# Tuning a minibinder against a carboxypeptidase-like regulatory domain

The target was a carboxypeptidase-like regulatory domain-containing protein from Streptomycetaceae, and the sequence used may be just one domain of it. Its binding site lay almost entirely on β-strands.

Target sequence: MHVNPPKHWGKYAGTVLGADDAGGTAPLAGATVRLDAKTSSHTLTTAEDGTFALWLDARDAPLTVTVTKDGYQPATAKVKIEKGETTIGDFTLKKAP

Starting minibinder, 63 residues: SPFLAAILETAREFLEMQGISPRDQRIILRRVAREVRRSGRTHYTVSEIRRIALRLIRALRAQ

The binder's first helix rested on these strands, with Pro2 against target Thr15 and Leu17, Phe3 across target Ile88, Gly89 and Asp90, and Ala6 against target Ile88. A second segment ran alongside a target strand, where binder Thr42, Tyr44 and Val46 made backbone hydrogen bonds to target Asp90, Ile88 and Thr86, respectively.

All structures and binding outcomes here were computed, not measured. Each variant was built on and compared with the best design so far, called the template, and all substitutions were in the binder.

## 1. Pro2Gly and Tyr44Ala

Pro2Gly with Tyr44Ala produced far weaker predicted binding. Pro2 had touched target Thr15 and Leu17, and Tyr44 had paired with target Ile88 through its backbone, but the variant could not be placed reliably. Losing either ring may have loosened the structure. The starting design remained the template.

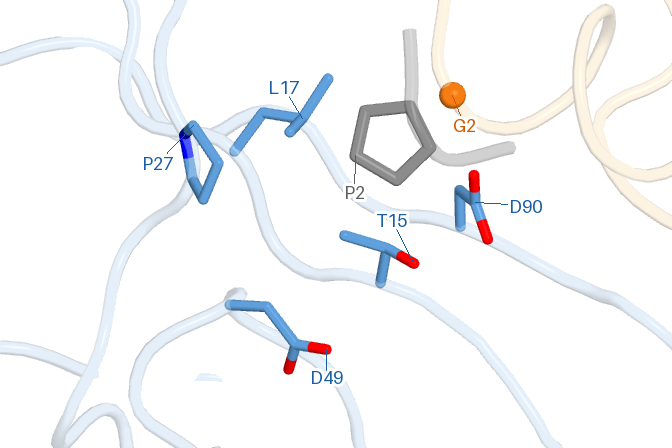
Pro2Gly near target Thr15 and Leu17, with the old side chain in gray, the new residue in orange and target residues in blue. Dashes in these pictures mark polar contacts in a single prediction; the text counts only contacts that most of the models share.

## 2. Ser47Gly

Versus the template, Ser47Gly was predicted to bind far worse. Ser47, early in the third helix, had hydrogen-bonded to target Glu85 through both backbone and side chain. With glycine, no dependable complex emerged, plausibly because the hydroxyl was gone and the backbone more flexible. Serine stayed.

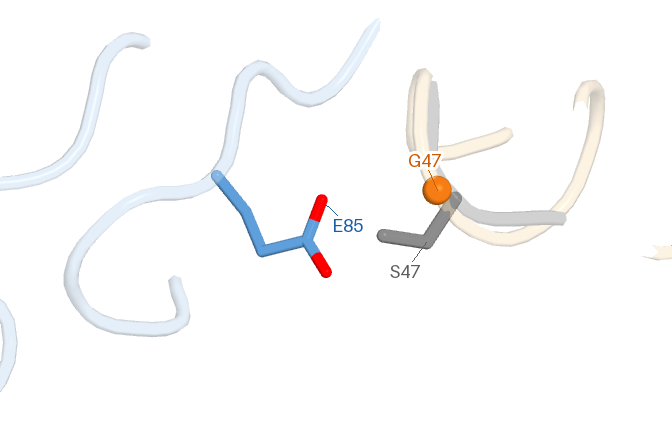
Ser47Gly beside target Glu85.

## 3. Ala6Met

When Ala6Met was applied, binding was expected to strengthen. Methionine kept alanine's contact with target Ile88, and its longer, flexible side chain probably covered that hydrophobic surface more fully. Although binder His43 lost contact with target Thr87, this variant became the template.

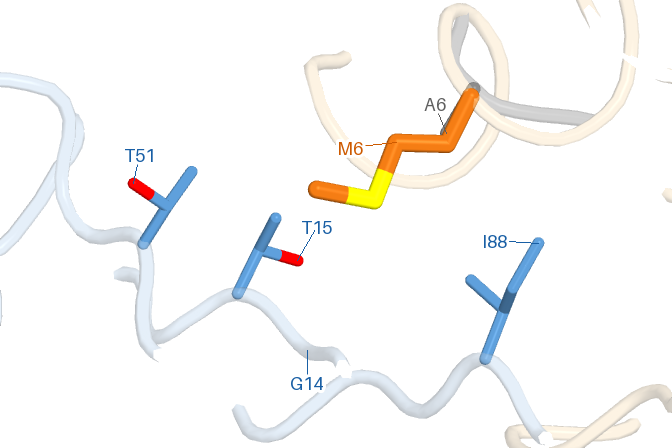
Ala6Met with target Gly14, Thr15, Thr51 and Ile88.

## 4. Phe3Val and Tyr44Phe

Introduced together, Phe3Val and Tyr44Phe were a large setback for predicted binding. The binder's position became uncertain. Valine is short and less comfortable in helices, so it may have failed to span target Ile88 to Asp90 as Phe3 had, although losing the Tyr44 hydroxyl could also have mattered. Neither was kept.

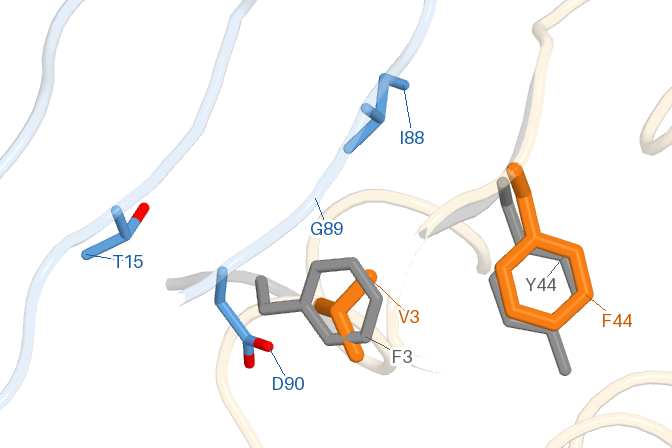
Phe3Val and Tyr44Phe with target Ile88, Gly89 and Asp90.

## 5. Pro2Arg and Phe3Tyr

When Pro2Arg and Phe3Tyr went into the binder, computed affinity fell sharply. No trustworthy bound structure was found. Arginine brought bulk and charge where proline had met target Leu17, and tyrosine added a polar group to the ring over target Gly89. Either might have disturbed the packing, and the template stood.

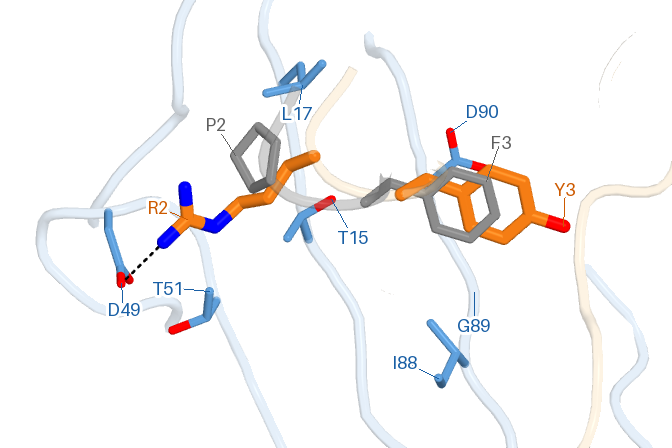
Pro2Arg and Phe3Tyr near target Thr15, Leu17, Ile88 and Asp90.

## 6. Phe3Tyr and Val46Met

The computed verdict on Phe3Tyr with Val46Met was strongly detrimental. Tyr3 kept phenylalanine's contacts and added target Thr15, Met46 retained valine's backbone bond and packing with target Thr86, and binder Ile7 reached target Ile88. However, binder Pro2 left target Leu17, and binder His43 lost its hydrogen bond to target Tyr12 and its contact with target Val79. The larger side chains may have shifted the whole binder, and both were dropped.

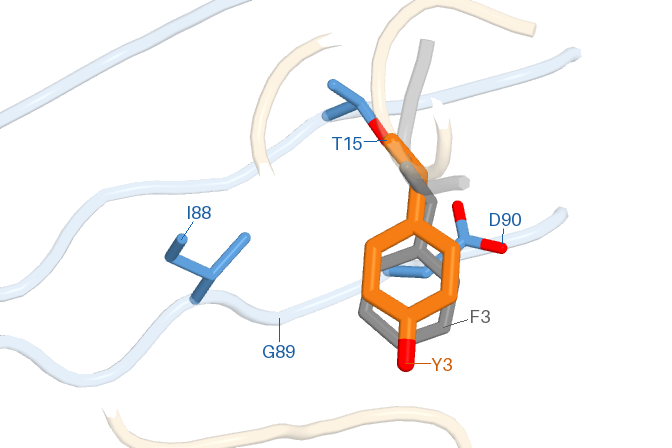
Phe3Tyr with target Thr15, Ile88, Gly89 and Asp90.

## 7. Phe3Arg and Tyr44Leu

Phe3Arg with Tyr44Leu produced much weaker modelled binding. Arginine could in principle have paired with target Asp90, but no reliable complex supported that idea. Removing the ring over target Gly89, or the ring on the binder's strand, may have been too costly. The template was unchanged.

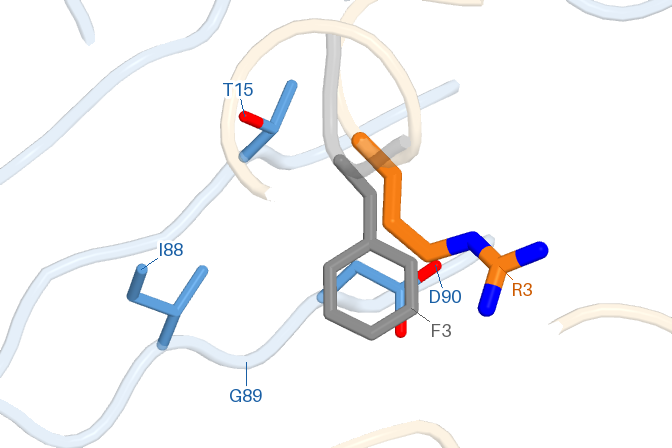
Phe3Arg near target Ile88, Gly89 and Asp90.

## 8. Pro2Ser and Ser47Ile

Compared with the template, Pro2Ser with Ser47Ile was predicted to bind far worse. Its placement was unresolved. Serine offered less nonpolar surface to target Leu17, while isoleucine, like glycine before it, lacked a hydroxyl for target Glu85. Either loss could have contributed, and the pair was discarded.

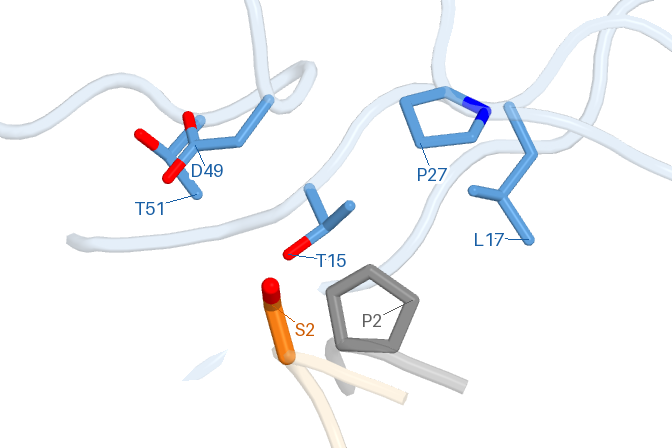
Pro2Ser near target Thr15, Leu17 and Pro27.

## 9. Pro2Gln and His43Phe

With Pro2Gln and His43Phe applied, binding was expected to weaken greatly. His43 had sat among target Tyr12, Val79, Gly89 and Phe91, hydrogen-bonding to Tyr12, a bond phenylalanine cannot make. Since Pro2 changed too and the complex was uncertain, that was only one possible cause. Neither substitution was retained.

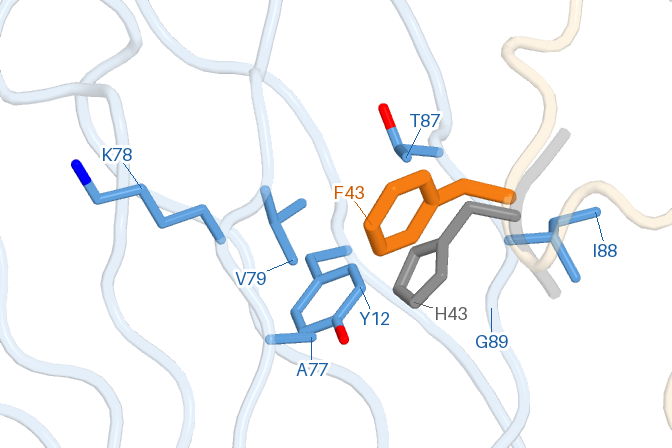
His43Phe with target Tyr12, Val79 and Gly89.

## 10. Phe3Tyr and Tyr44Glu

Introduced into the template, Phe3Tyr and Tyr44Glu were a major setback for predicted binding. Tyr3 still covered target Ile88 to Asp90, and Glu44 kept the backbone bond to target Ile88, so the contacts did not explain the result. The variant was set aside.

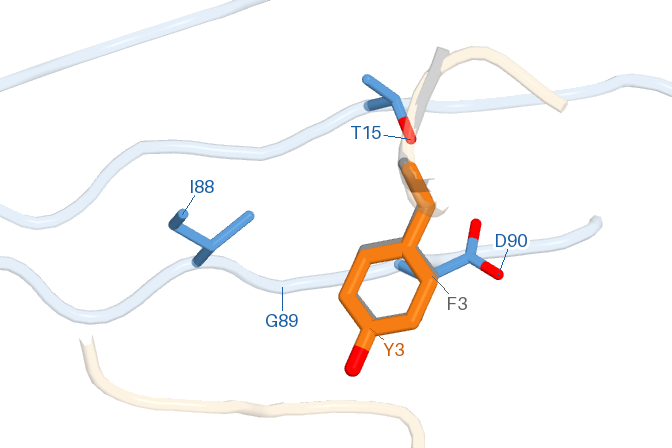
Phe3Tyr beside target Ile88, Gly89 and Asp90.

## 11. Leu4Ile and Arg50Lys

When Leu4Ile and Arg50Lys were put into the binder, predicted affinity rose. These positions, in the first and third helices, had no steady contact with the target before or after. Any benefit was presumably indirect and could not be assigned to either one. Both joined Ala6Met in the template.

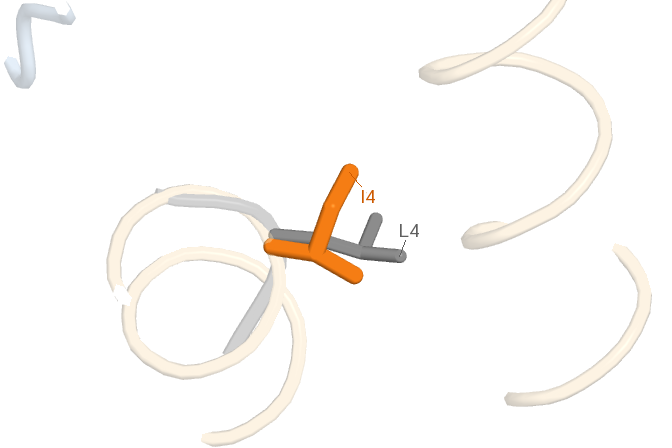
Leu4Ile, with no target residue near enough to be drawn.

## 12. Phe3Leu

The computed verdict on Phe3Leu was detrimental. Leucine still touched target Ile88 and Asp90 and gained a backbone hydrogen bond with Asp90, but it lost target Gly89. Glycine leaves the strand's backbone exposed, and a flat ring probably covered it better than a branched chain. Phe3 stayed.

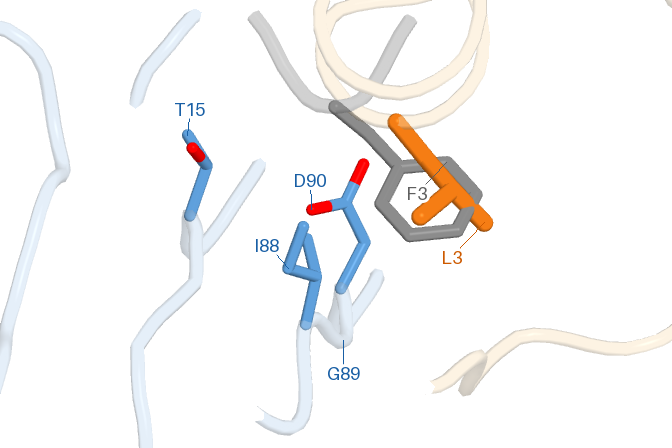
Phe3Leu with target Ile88, Gly89 and Asp90.

## 13. Phe3Leu and Tyr44Phe

Phe3Leu with Tyr44Phe produced weaker predicted binding. Leu3 again traded the target Gly89 contact for a hydrogen bond with target Asp90, while Phe44 kept the backbone bond to target Ile88. The outcome resembled Phe3Leu alone, suggesting that the Tyr44 hydroxyl mattered little here. The template was retained.

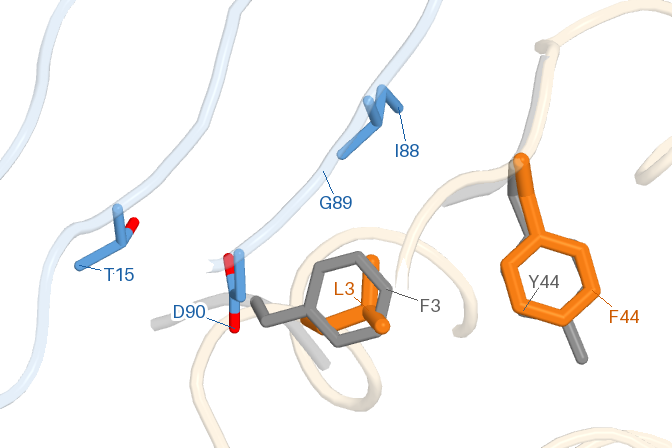
Phe3Leu and Tyr44Phe near target Ile88, Gly89 and Asp90.

## 14. Thr45Ile and Ser47His

Versus the template, Thr45Ile with Ser47His was modelled to bind worse. On the binder's strand, Ile45 kept threonine's contact with target Glu85 and added target Glu82. His47 hydrogen-bonded to Glu82 and kept the backbone bond to Glu85, but serine's side-chain bond to Glu85 was gone. The new contacts apparently did not compensate, and the pair was dropped.

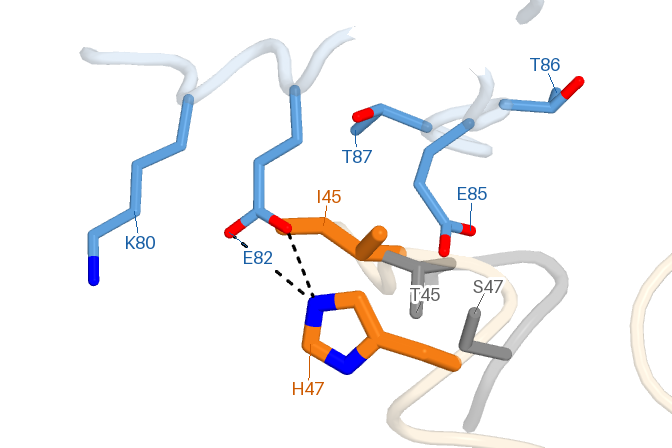
Thr45Ile and Ser47His with target Glu82 and Glu85.

## 15. Ile7Val and Ile57Arg

When Ile7Val and Ile57Arg were applied, binding was expected to weaken markedly. Neither position touched the target consistently in either form, so contacts offered no explanation. The first or third helix may have packed differently within the binder. The template did not change.

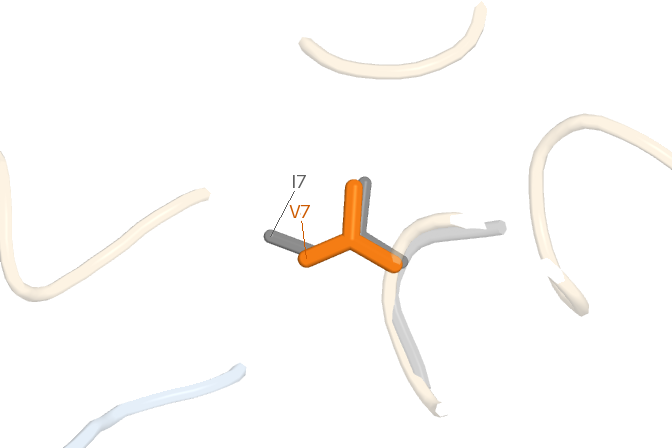
Ile7Val, with no target residue close enough to show.

## 16. Phe3Tyr

Introduced alone, Phe3Tyr was a large setback for predicted binding. The complex could no longer be modelled with confidence. One added hydroxyl apparently suited the patch at target Ile88 to Asp90 poorly, perhaps through crowding or the cost of burying a polar group. This may also have hurt the earlier Tyr3 variants. Phenylalanine was kept.

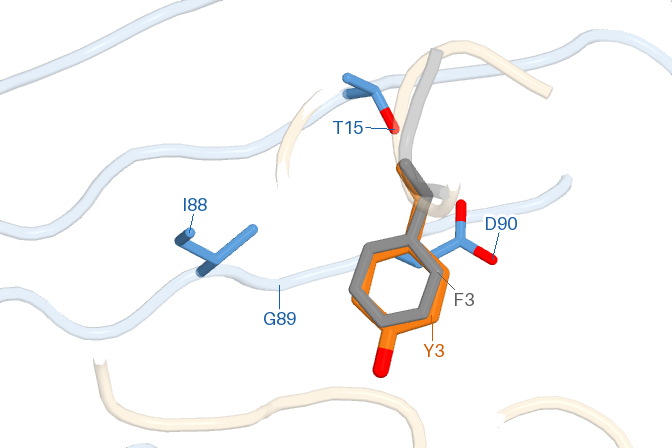
Phe3Tyr near target Thr15, Ile88, Gly89 and Asp90.

## 17. Thr45Glu

When Thr45Glu went into the binder, computed affinity fell steeply. Glutamate still touched target Glu85, as threonine had, but placed a negative charge close to both target Glu82 and Glu85. Repulsion was the likely cause, and threonine stayed.

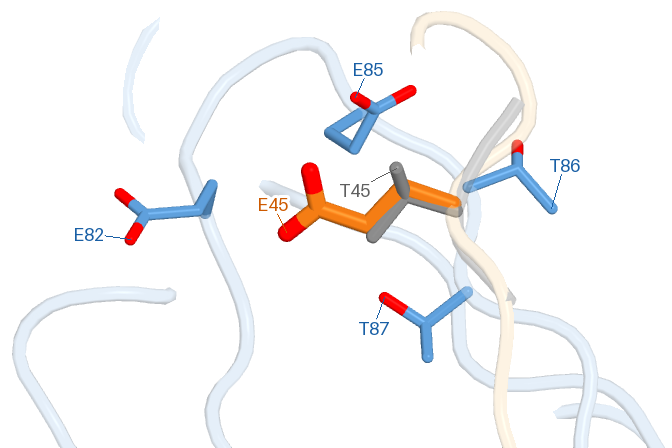
Thr45Glu beside target Glu82 and Glu85.

## 18. Phe3Trp and Ser47Lys

The computed verdict on Phe3Trp with Ser47Lys was strongly detrimental. No credible bound arrangement appeared. Tryptophan may have been too large for phenylalanine's place, and lysine, despite its complementary charge, may not have reproduced serine's short hydrogen bond to target Glu85. Both were rejected.

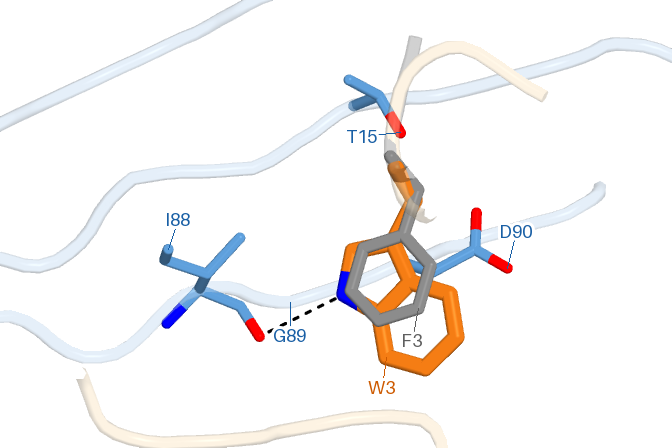
Phe3Trp with target Ile88, Gly89 and Asp90.

## 19. Thr10Ala and Ile57Arg

Thr10Ala with Ile57Arg produced tighter predicted binding. Thr10, in the first helix, had only grazed target Ile88, and neither new residue made steady contact, but binder Met6 now reached target Thr51. Alanine favors helices and may have let this one settle, although neither substitution was tested alone. Because Ile57Arg was tolerated here, Ile7Val became the likelier cause of the loss in variant 15. Both new substitutions were kept.

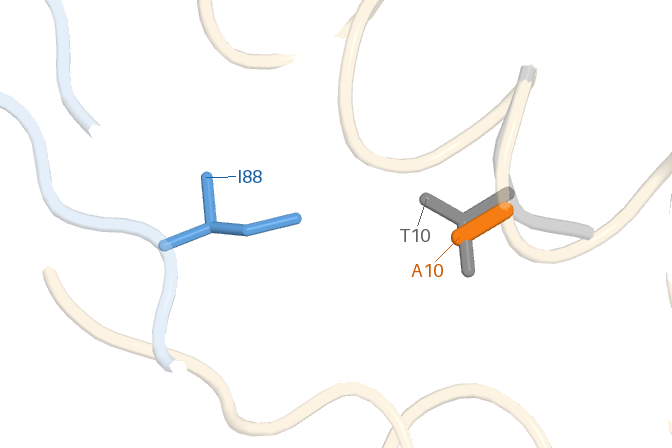
Thr10Ala near target Ile88.

## The final design

Variant 19 was the best overall, with far better predicted binding than the start. It carried Leu4Ile, Ala6Met, Thr10Ala, Arg50Lys and Ile57Arg.

Final sequence: SPFIAMILEAAREFLEMQGISPRDQRIILRRVAREVRRSGRTHYTVSEIKRIALRLRRALRAQ

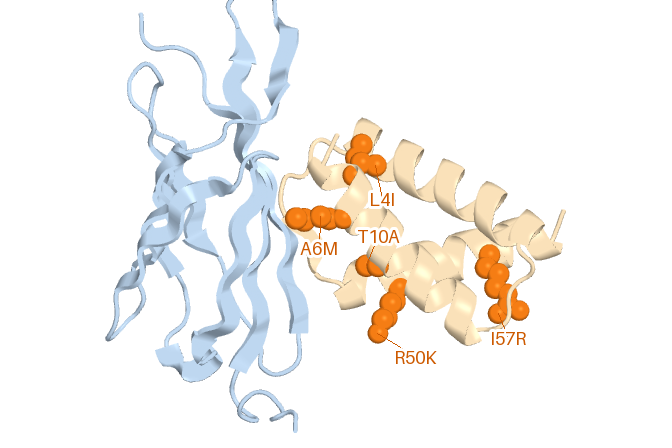
The final complex, with the target in pale blue, the binder in pale orange and side chains that differ from the start as orange spheres.

## What this target wants from a binder

On the binder's first helix, the predictions favored nonpolar side chains of the appropriate shape. Position 3 was best as phenylalanine across target Ile88, Gly89 and Asp90, with leucine worse and tyrosine far worse. Methionine was preferred to alanine at position 6, where it ended up touching target Gly14, Thr15, Thr51 and Ile88. Pro2, against target Thr15 and Leu17, looked worth keeping, although it was only ever replaced alongside another residue.

Along the strand, the favored designs kept the backbone bonds from binder positions 42, 44 and 46 to target Asp90, Ile88 and Thr86. They also kept a hydrogen-bonding ring, His43, beside target Tyr12, and small neutral side chains, Thr45 and Ser47, beside target Glu85.

The predictions argued against negative charge at binder position 45, against losing the Ser47 hydroxyl and, less directly, against shortening Ile7. Extra contacts did not guarantee improvement, whereas some substitutions outside the main contacts raised predicted affinity while leaving those contacts intact.